How does a small helical protein grip a surface where leucines, alanines and bulky tryptophans lie among charged side chains? It must shield the greasy groups from water without crowding them or burying an unpaired charge. That is the problem at this mostly helical site on a bacterial HTH hxlR-type domain-containing protein.

Target sequence: MRRLEGKWKLVILFHLFGGKLLRFSELERAIPAITQKMLIQQLRQMEADGVVRRIVHHQVPPKVEYGLTDWGQALCPALDAILKWADLREEMNNSET

Starting minibinder, 80 residues: SSAAERYEIPMELLNAILNVAVFGDLSALPDVRRYAPLASKRTRRVARRVIREIRKARRKAGGLTPEMDATFDEMLEAAQ

Predicted starting complex, target first:
Amino acid sequence: MRRLEGKWKLVILFHLFGGKLLRFSELERAIPAITQKMLIQQLRQMEADGVVRRIVHHQVPPKVEYGLTDWGQALCPALDAILKWADLREEMNNSET
Amino acid sequence: SSAAERYEIPMELLNAILNVAVFGDLSALPDVRRYAPLASKRTRRVARRVIREIRKARRKAGGLTPEMDATFDEMLEAAQ
């Protein structure tokens, strides 16, 4: 169970990579396989771990966004390596058409 | 098959590495050992790059204990 929950942390990090700020609903749409309950749990844990920050905008109605902390941003070189590798795989697949 | 299946082993390996390296969850170390041999040479190369970059970031932050540093050695060995 924990290992399945752990795989969502990488996917969420990927969507917040590059300094993006996303609302909860935007993360849901970006990760259609995740349940709302699981997304809430993962975001809470990532916030407690110091990787994700929750930003509350004081307006009516309140606006809540999620982004990376400074520590989460320090992961960017590692995530960049993953993205470059994924791009190479996609190019290889496209050349087969 | 689907694009999700082509990412399954790399995602499992990289996620286990992040749980150990970023979140300090040592219970994910067996997953690193399990998934690294199943990964392609290219994926293992990416995994080693990820491990080294996070290790570097922790050394700069001053939060890398000898016990955690040994864990990074174990992950790099598994991803050879």
């Amino acid at each position: 169970m924990r290992r399945l929950e752990g795989k969502w942390k990488l996917v969420i990090l990927f969507h917040l990579f590059g300094g993006k700020l996303l609302r909860f609903s935007e993360l849901e749409r970006a990760i259609p396989a995740i349940t709302q309950k699981m997304l809430i749990q993962q975001l809470r844990q990532m916030e407690a771990d110091g990787v994700v920050r929750r930003i509350v905008h004081h307006q009516v109605p309140p606006k809540v966004e999620y982004g990376l902390t400074d520590w989460g941003q320090a992961l960017c070189p590692a995530l960049d390596a993953i993205l470059k590798w994924a791009d190479l795989r996609e190019e290889m697949n496209n050349s087969e058409t | 098959s689907s694009a999700a299946e082509r990412y399954e082993i790399p995602m499992e390996l990289l996620n286990a590495i992040l749980n150990v390296a970023v979140f300090g969850d040592l219970s994910a170390l067996p997953d690193v050992r399990r998934y690294a041999p199943l990964a392609s040479k290219r994926t293992r190369r990416v995994a080693r790059r990820v491990i080294r970059e996070i290790r570097k970031a922790r050394r700069k932050a001053g939060g890398l204990t000898p016990e955690m540093d040994a864990t990074f050695d174990e992950m790099l060995e598994a991803a050879q």

Every structure and every effect on binding here comes from a computational model, and none is measured. Each round makes one substitution in the current lead, the best binder so far.

## Round 1: Ala61

The starting design cannot be placed reliably on the target, so the contacts of its Ala61, in helix 3, are unknown. Should changing alanine 61 to phenylalanine weaken binding?

Prediction: No, it should bind far better, and this variant becomes the current lead. Phe61 rests against target Asp70 and Ala74. The large ring probably supplies an anchor that a methyl group cannot.

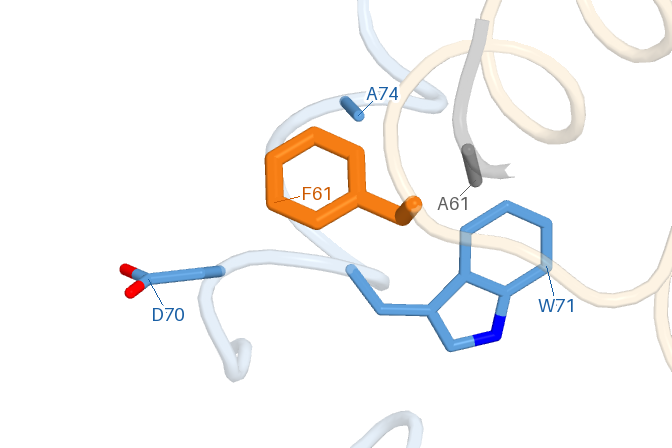
Alanine 61 to phenylalanine, with the old side chain gray, the new one orange, and target Asp70, Trp71 and Ala74 blue. Each close-up shows one of several predicted models, with close polar atoms joined by dashes; the description keeps to bonds found in a majority of the models.

## Round 2: Leu14

In binder helix 1, Leu14 lies against target Ile82 and Trp85. In which direction does leucine 14 to isoleucine push binding?

Prediction: Neither way, so the lead is unchanged. Ile14 meets the same partners, and binder Arg6 gains a backbone hydrogen bond to target Arg89. The two isomers seem to cover this patch equally well.

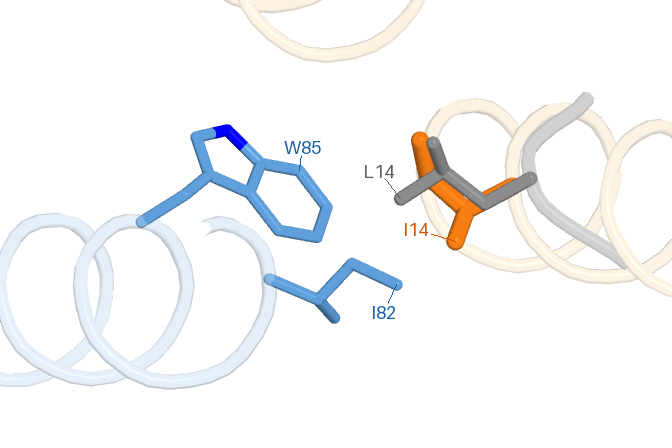
Leucine 14 to isoleucine, beside target Ile82 and Trp85.

## Round 3: Leu14

What is the consequence of changing the binder's leucine 14 to lysine, at the same contact with target Ile82 and Trp85?

Prediction: A large decline. Lys14 keeps only Trp85, and the binder shifts: its Val50 meets target Ala81 while its Ile54 leaves target Leu75. A charged amine is probably costly on this nonpolar patch.

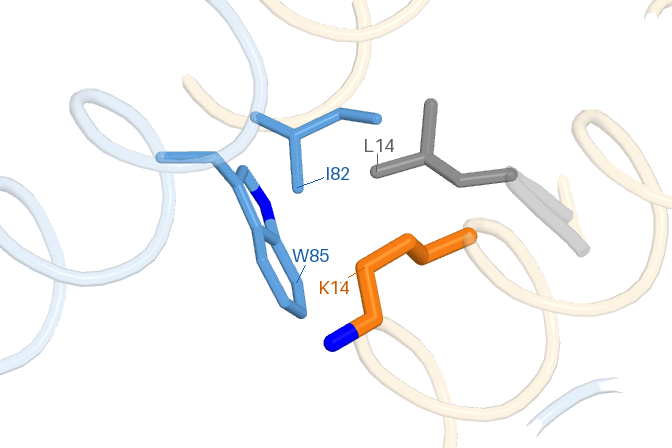
Leucine 14 to lysine, beside target Ile82 and Trp85.

## Round 4: Phe23

Phe23, in binder helix 1, sits against target Lys9, Asp49 and Val51. Should phenylalanine 23 to isoleucine give a weaker binder than the current lead?

Prediction: Yes, far weaker. Ile23 only grazes Asp49, which suggests that a shorter, branched side chain cannot fill the ring's space.

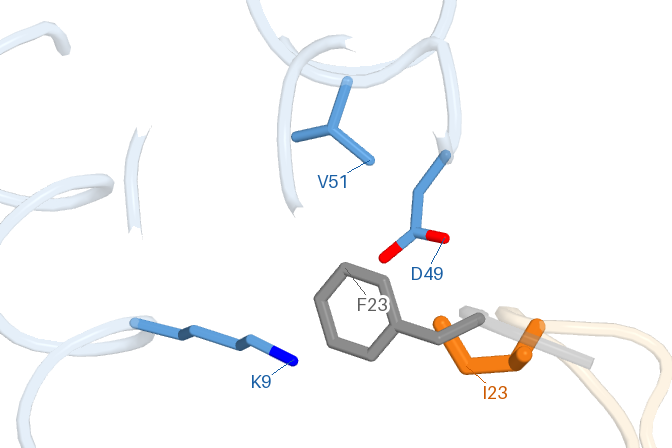
Phenylalanine 23 to isoleucine, with target Lys9, Asp49 and Val51.

## Round 5: Phe23

The lead retains its ring against target Lys9, Asp49 and Val51. Which way does phenylalanine 23 to alanine move binding?

Prediction: Downward. Ala23 makes no lasting contact with the target, again suggesting that the ring's reach matters. The contacts do not explain why alanine costs less than isoleucine.

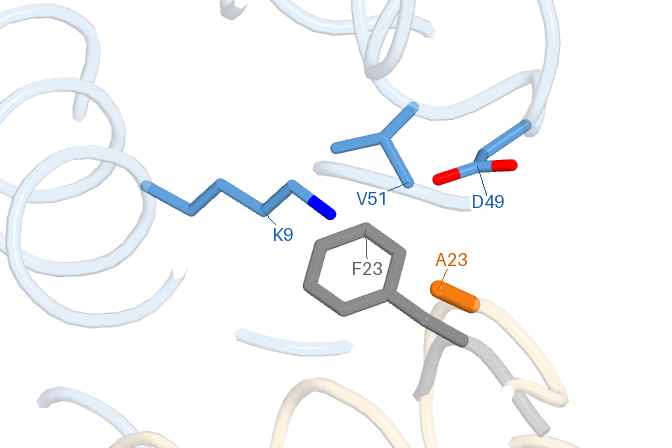
Phenylalanine 23 to alanine, with target Lys9, Asp49 and Val51.

## Round 6: Ile54

From binder helix 3, Ile54 touches target Leu75 and Ala78. How would you sum up the effect of isoleucine 54 to histidine?

Prediction: A steep decline. The binder no longer has a reliable placement, so its new contacts cannot be read. A flat, polar imidazole may be a poor match for these aliphatic partners.

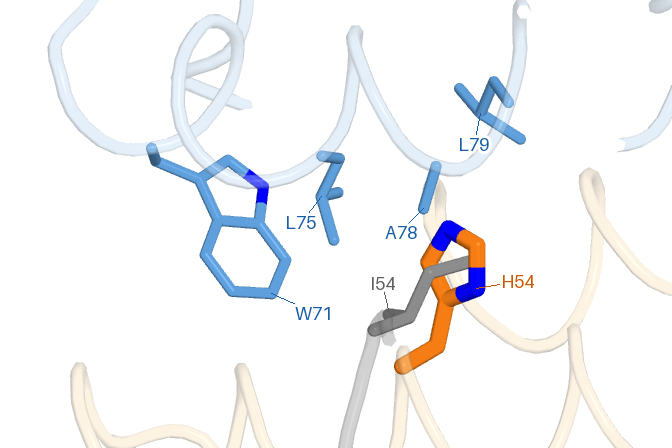
Isoleucine 54 to histidine, near target Trp71, Leu75, Ala78 and Leu79.

## Round 7: Glu53

The neighboring binder residue, Glu53, lies across target Pro77 and Ala78. Would you expect glutamate 53 to aspartate to weaken binding?

Prediction: Yes, it should bind less well. Asp53 only brushes those residues, although binder Val50 picks up target Ala78. The charge is unchanged, so the missing methylene is the likely cause.

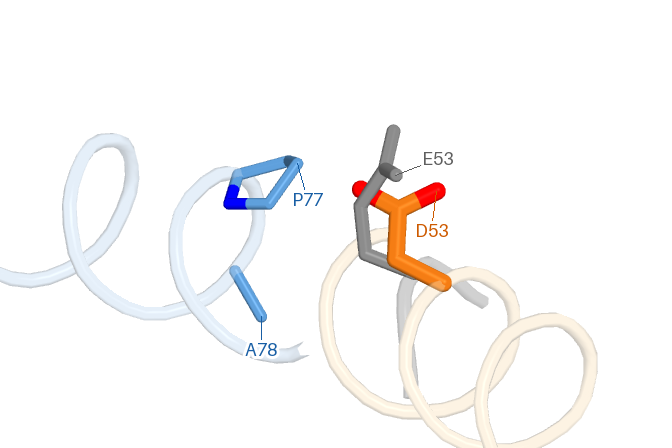
Glutamate 53 to aspartate, beside target Pro77 and Ala78.

## Round 8: Arg6

Arg6, early in binder helix 1, makes only glancing contact with target Arg89. Where does arginine 6 to lysine take binding?

Prediction: It stays about level, and the lead keeps arginine. Lys6 forms a backbone hydrogen bond to Arg89. Such a bond needs no particular side chain, and it seems to add little.

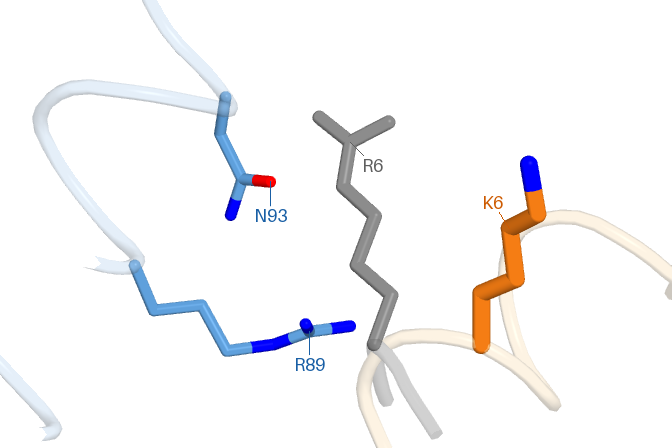
Arginine 6 to lysine, near target Arg89 and Asn93.

## Round 9: Asn15

In binder helix 1, Asn15 rests on target Gly6. What, in brief, is the effect of asparagine 15 to tyrosine?

Prediction: Essentially none, so asparagine stays. Tyr15 reaches target Lys7 and Leu10 as well as Gly6. The wider contact may merely offset the loss of a small amide suited to the exposed backbone at a glycine.

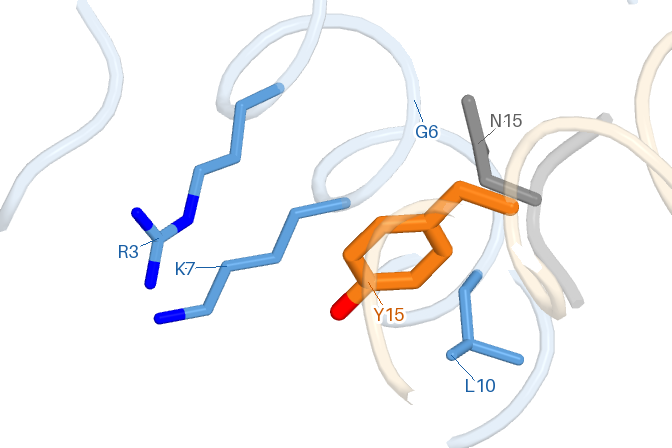
Asparagine 15 to tyrosine, with target Arg3, Gly6, Lys7 and Leu10.

## Round 10: Leu14

Binder Leu14 still contacts target Ile82 and Trp85. Should leucine 14 to phenylalanine bind worse than the current lead?

Prediction: No, it should bind better, and it becomes the lead. Phe14 keeps both partners. In binder helix 3, Thr43 gains a hydrogen bond to target Trp85, while Val46 and Val50 meet target Ala81 and Ala78, respectively. The ring may fill the patch more fully and help seat both helices.

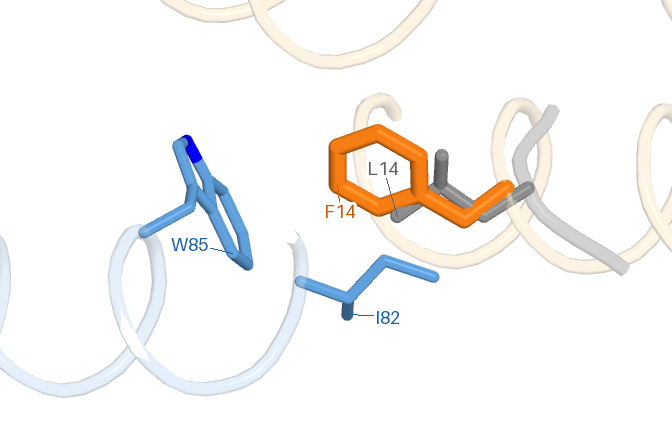
Leucine 14 to phenylalanine, beside target Ile82 and Trp85.

## Round 11: Leu18

One turn along binder helix 1, Leu18 bridges target Leu10 and Ile82. In which direction does leucine 18 to isoleucine push binding?

Prediction: Upward, and Ile18 joins Phe14 and Phe61 in the lead. It touches the same pair, while binder Arg42 gains contact with target Trp85. Branching nearer the backbone may improve the fit, though the contacts alone do not show how.

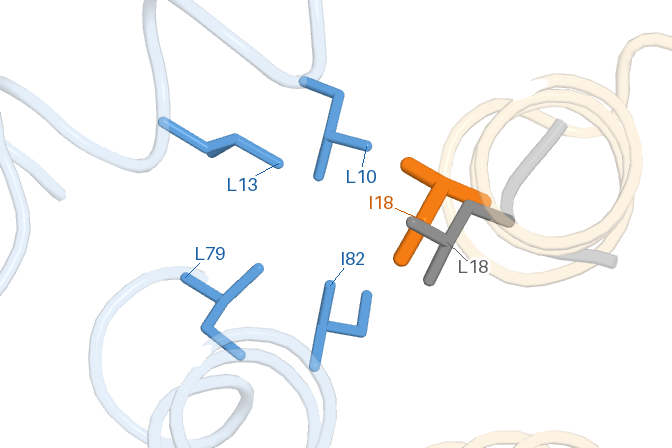
Leucine 18 to isoleucine, among target Leu10, Leu13, Leu79 and Ile82.

## Round 12: Val50

In the current lead, Val50 of helix 3 leans on target Ile82. What does valine 50 to alanine do to binding?

Prediction: It lowers it. Ala50 touches target Ala78 and Ile82, but binder Met11 leaves target Trp85, binder Ile18 leaves Ile82, and binder Asn15 loses its hydrogen bond to the target's Gly6 backbone. Valine may act as a spacer that keeps helix 1 aligned.

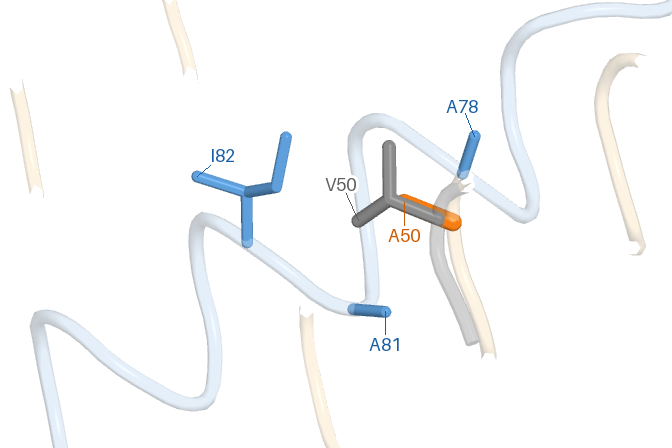
Valine 50 to alanine, with target Ala78, Ala81 and Ile82.

## Round 13: Pro10

Pro10, in binder helix 1, lies against target Trp85. Should proline 10 to alanine make binding worse?

Prediction: No, about the same, and proline stays. Ala10 still touches Trp85, so either small side chain seems adequate. Binder Tyr7 gains contact with Trp85 but loses its hydrogen bond to target Asn93, and binder Ile18 leaves target Ile82.

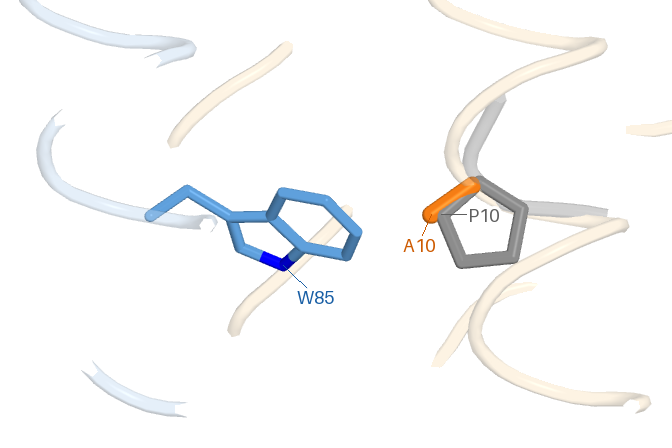
Proline 10 to alanine, beside target Trp85.

## Round 14: Gly63

Gly63 sits in a binder loop, with no consistent target partner. Which way does glycine 63 to leucine move binding?

Prediction: Neither way, so the lead stands. Leu63 reaches target Trp71, while the hydrogen bond from binder Tyr7 to target Asn93 disappears. A contact made from a loop may be too mobile or exposed to add much.

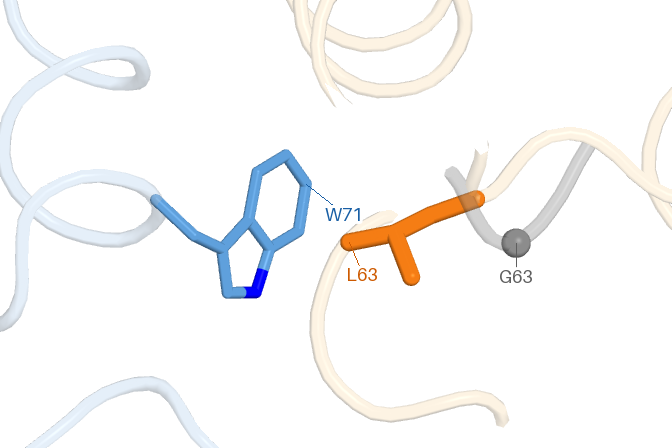
Glycine 63 to leucine, near target Trp71.

## Round 15: Phe61

Binder Phe61 now covers target Asp70, Trp71 and Ala74. What verdict describes the effect of phenylalanine 61 to leucine?

Prediction: Decline. Leu61 retains only Trp71. Binder Tyr7 and Arg49 gain target Trp85 and Ala81, respectively, but Tyr7 loses its bond to target Asn93 and binder Ile18 leaves target Ile82. Since alanine also fares worse, the ring's breadth probably matters.

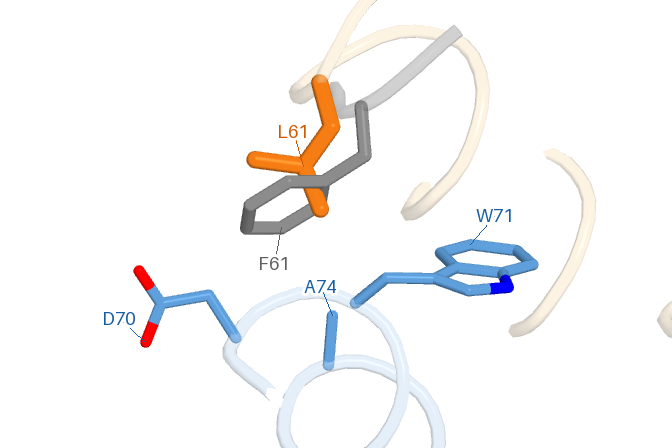
Phenylalanine 61 to leucine, with target Asp70, Trp71 and Ala74.

## Round 16: Val50

Binder Val50 remains against target Ile82. Would valine 50 to leucine bind worse than the current lead?

Prediction: Yes, worse. Leu50 touches target Ala78 and Ile82, and target Lys7 gains a salt bridge with binder Glu12 and contact with binder Asn15. However, binder Ile18 leaves Ile82, and binder Thr43 loses its hydrogen bond to target Trp85. A larger residue, like a smaller one, seems to upset the spacing.

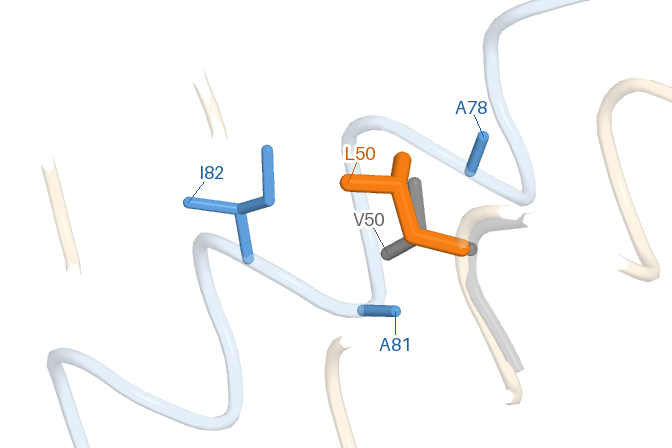
Valine 50 to leucine, with target Ala78, Ala81 and Ile82.

## Round 17: Phe14

The lead's Phe14 presses against target Ile82 and Trp85. Where does phenylalanine 14 to tryptophan take binding?

Prediction: It stays put, and phenylalanine is kept. Trp14 holds both partners, but binder Ile18 loses Ile82 and binder Asn15 loses its bond to the target's Gly6 backbone. Either aromatic seems to suit the patch, with no net return on extra bulk.

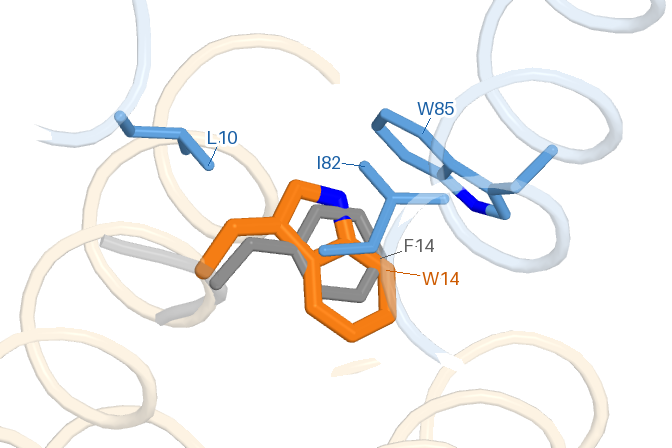
Phenylalanine 14 to tryptophan, with target Leu10, Ile82 and Trp85.

## Round 18: Ala57

Ala57, in binder helix 3, sits against target Trp71 and Ala74. What is the consequence of alanine 57 to phenylalanine?

Prediction: A large decline. Phe57 keeps both partners and adds target Pro77, but binder Glu53, Phe61 and Arg42 lose contact with target Pro77, Asp70 and Trp85, respectively. The ring probably wedges apart helices that otherwise lie close.

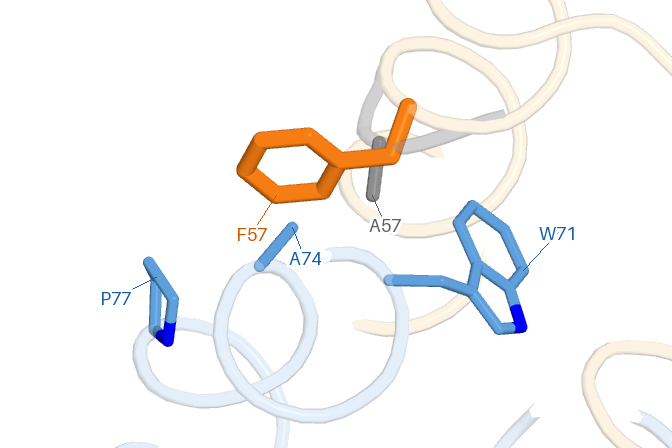
Alanine 57 to phenylalanine, beside target Trp71, Ala74 and Pro77.

## What this target wants from a binder

The best design is the lead from round 11, combining alanine 61 to phenylalanine, leucine 14 to phenylalanine and leucine 18 to isoleucine. It is predicted to bind far better than the start, with a confidently modelled interface.

Final sequence: SSAAERYEIPMELFNAIINVAVFGDLSALPDVRRYAPLASKRTRRVARRVIREIRKARRKFGGLTPEMDATFDEMLEAAQ

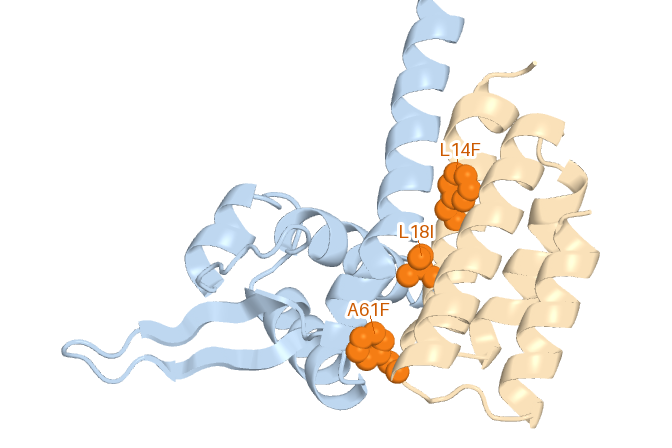
The final complex, with the target pale blue, the binder pale orange, and side chains that differ from the start as orange spheres.

The predictions favor a largely nonpolar face on binder helices 1 and 3, carrying three aromatic anchors. Phe61 covers target Asp70, Trp71 and Ala74. Phenylalanine or tryptophan at binder position 14 meets target Ile82 and Trp85. Binder Phe23 fits among target Lys9, Leu13, Met46, Asp49 and Val51.

Between these anchors, the predictions favor closely matched sizes: isoleucine at binder positions 18 and 54, valine at 50, the reach of glutamate at 53, and a small residue such as alanine at 57. Modelled polar contacts surround this core, including hydrogen bonds from binder Asn15 and Asn19 to the target's Gly6 backbone and a salt bridge from binder Asp31 to target Arg3, though no round establishes their worth. Binder positions 6, 10, 15 and 63 tolerate the substitutions tried.

For predicted binding, the changes to avoid in the binder are a positive charge at 14, a polar ring at 54, loss of the ring at 23 or 61, a shorter side chain at 53, a change of size at 50, and bulk at 57.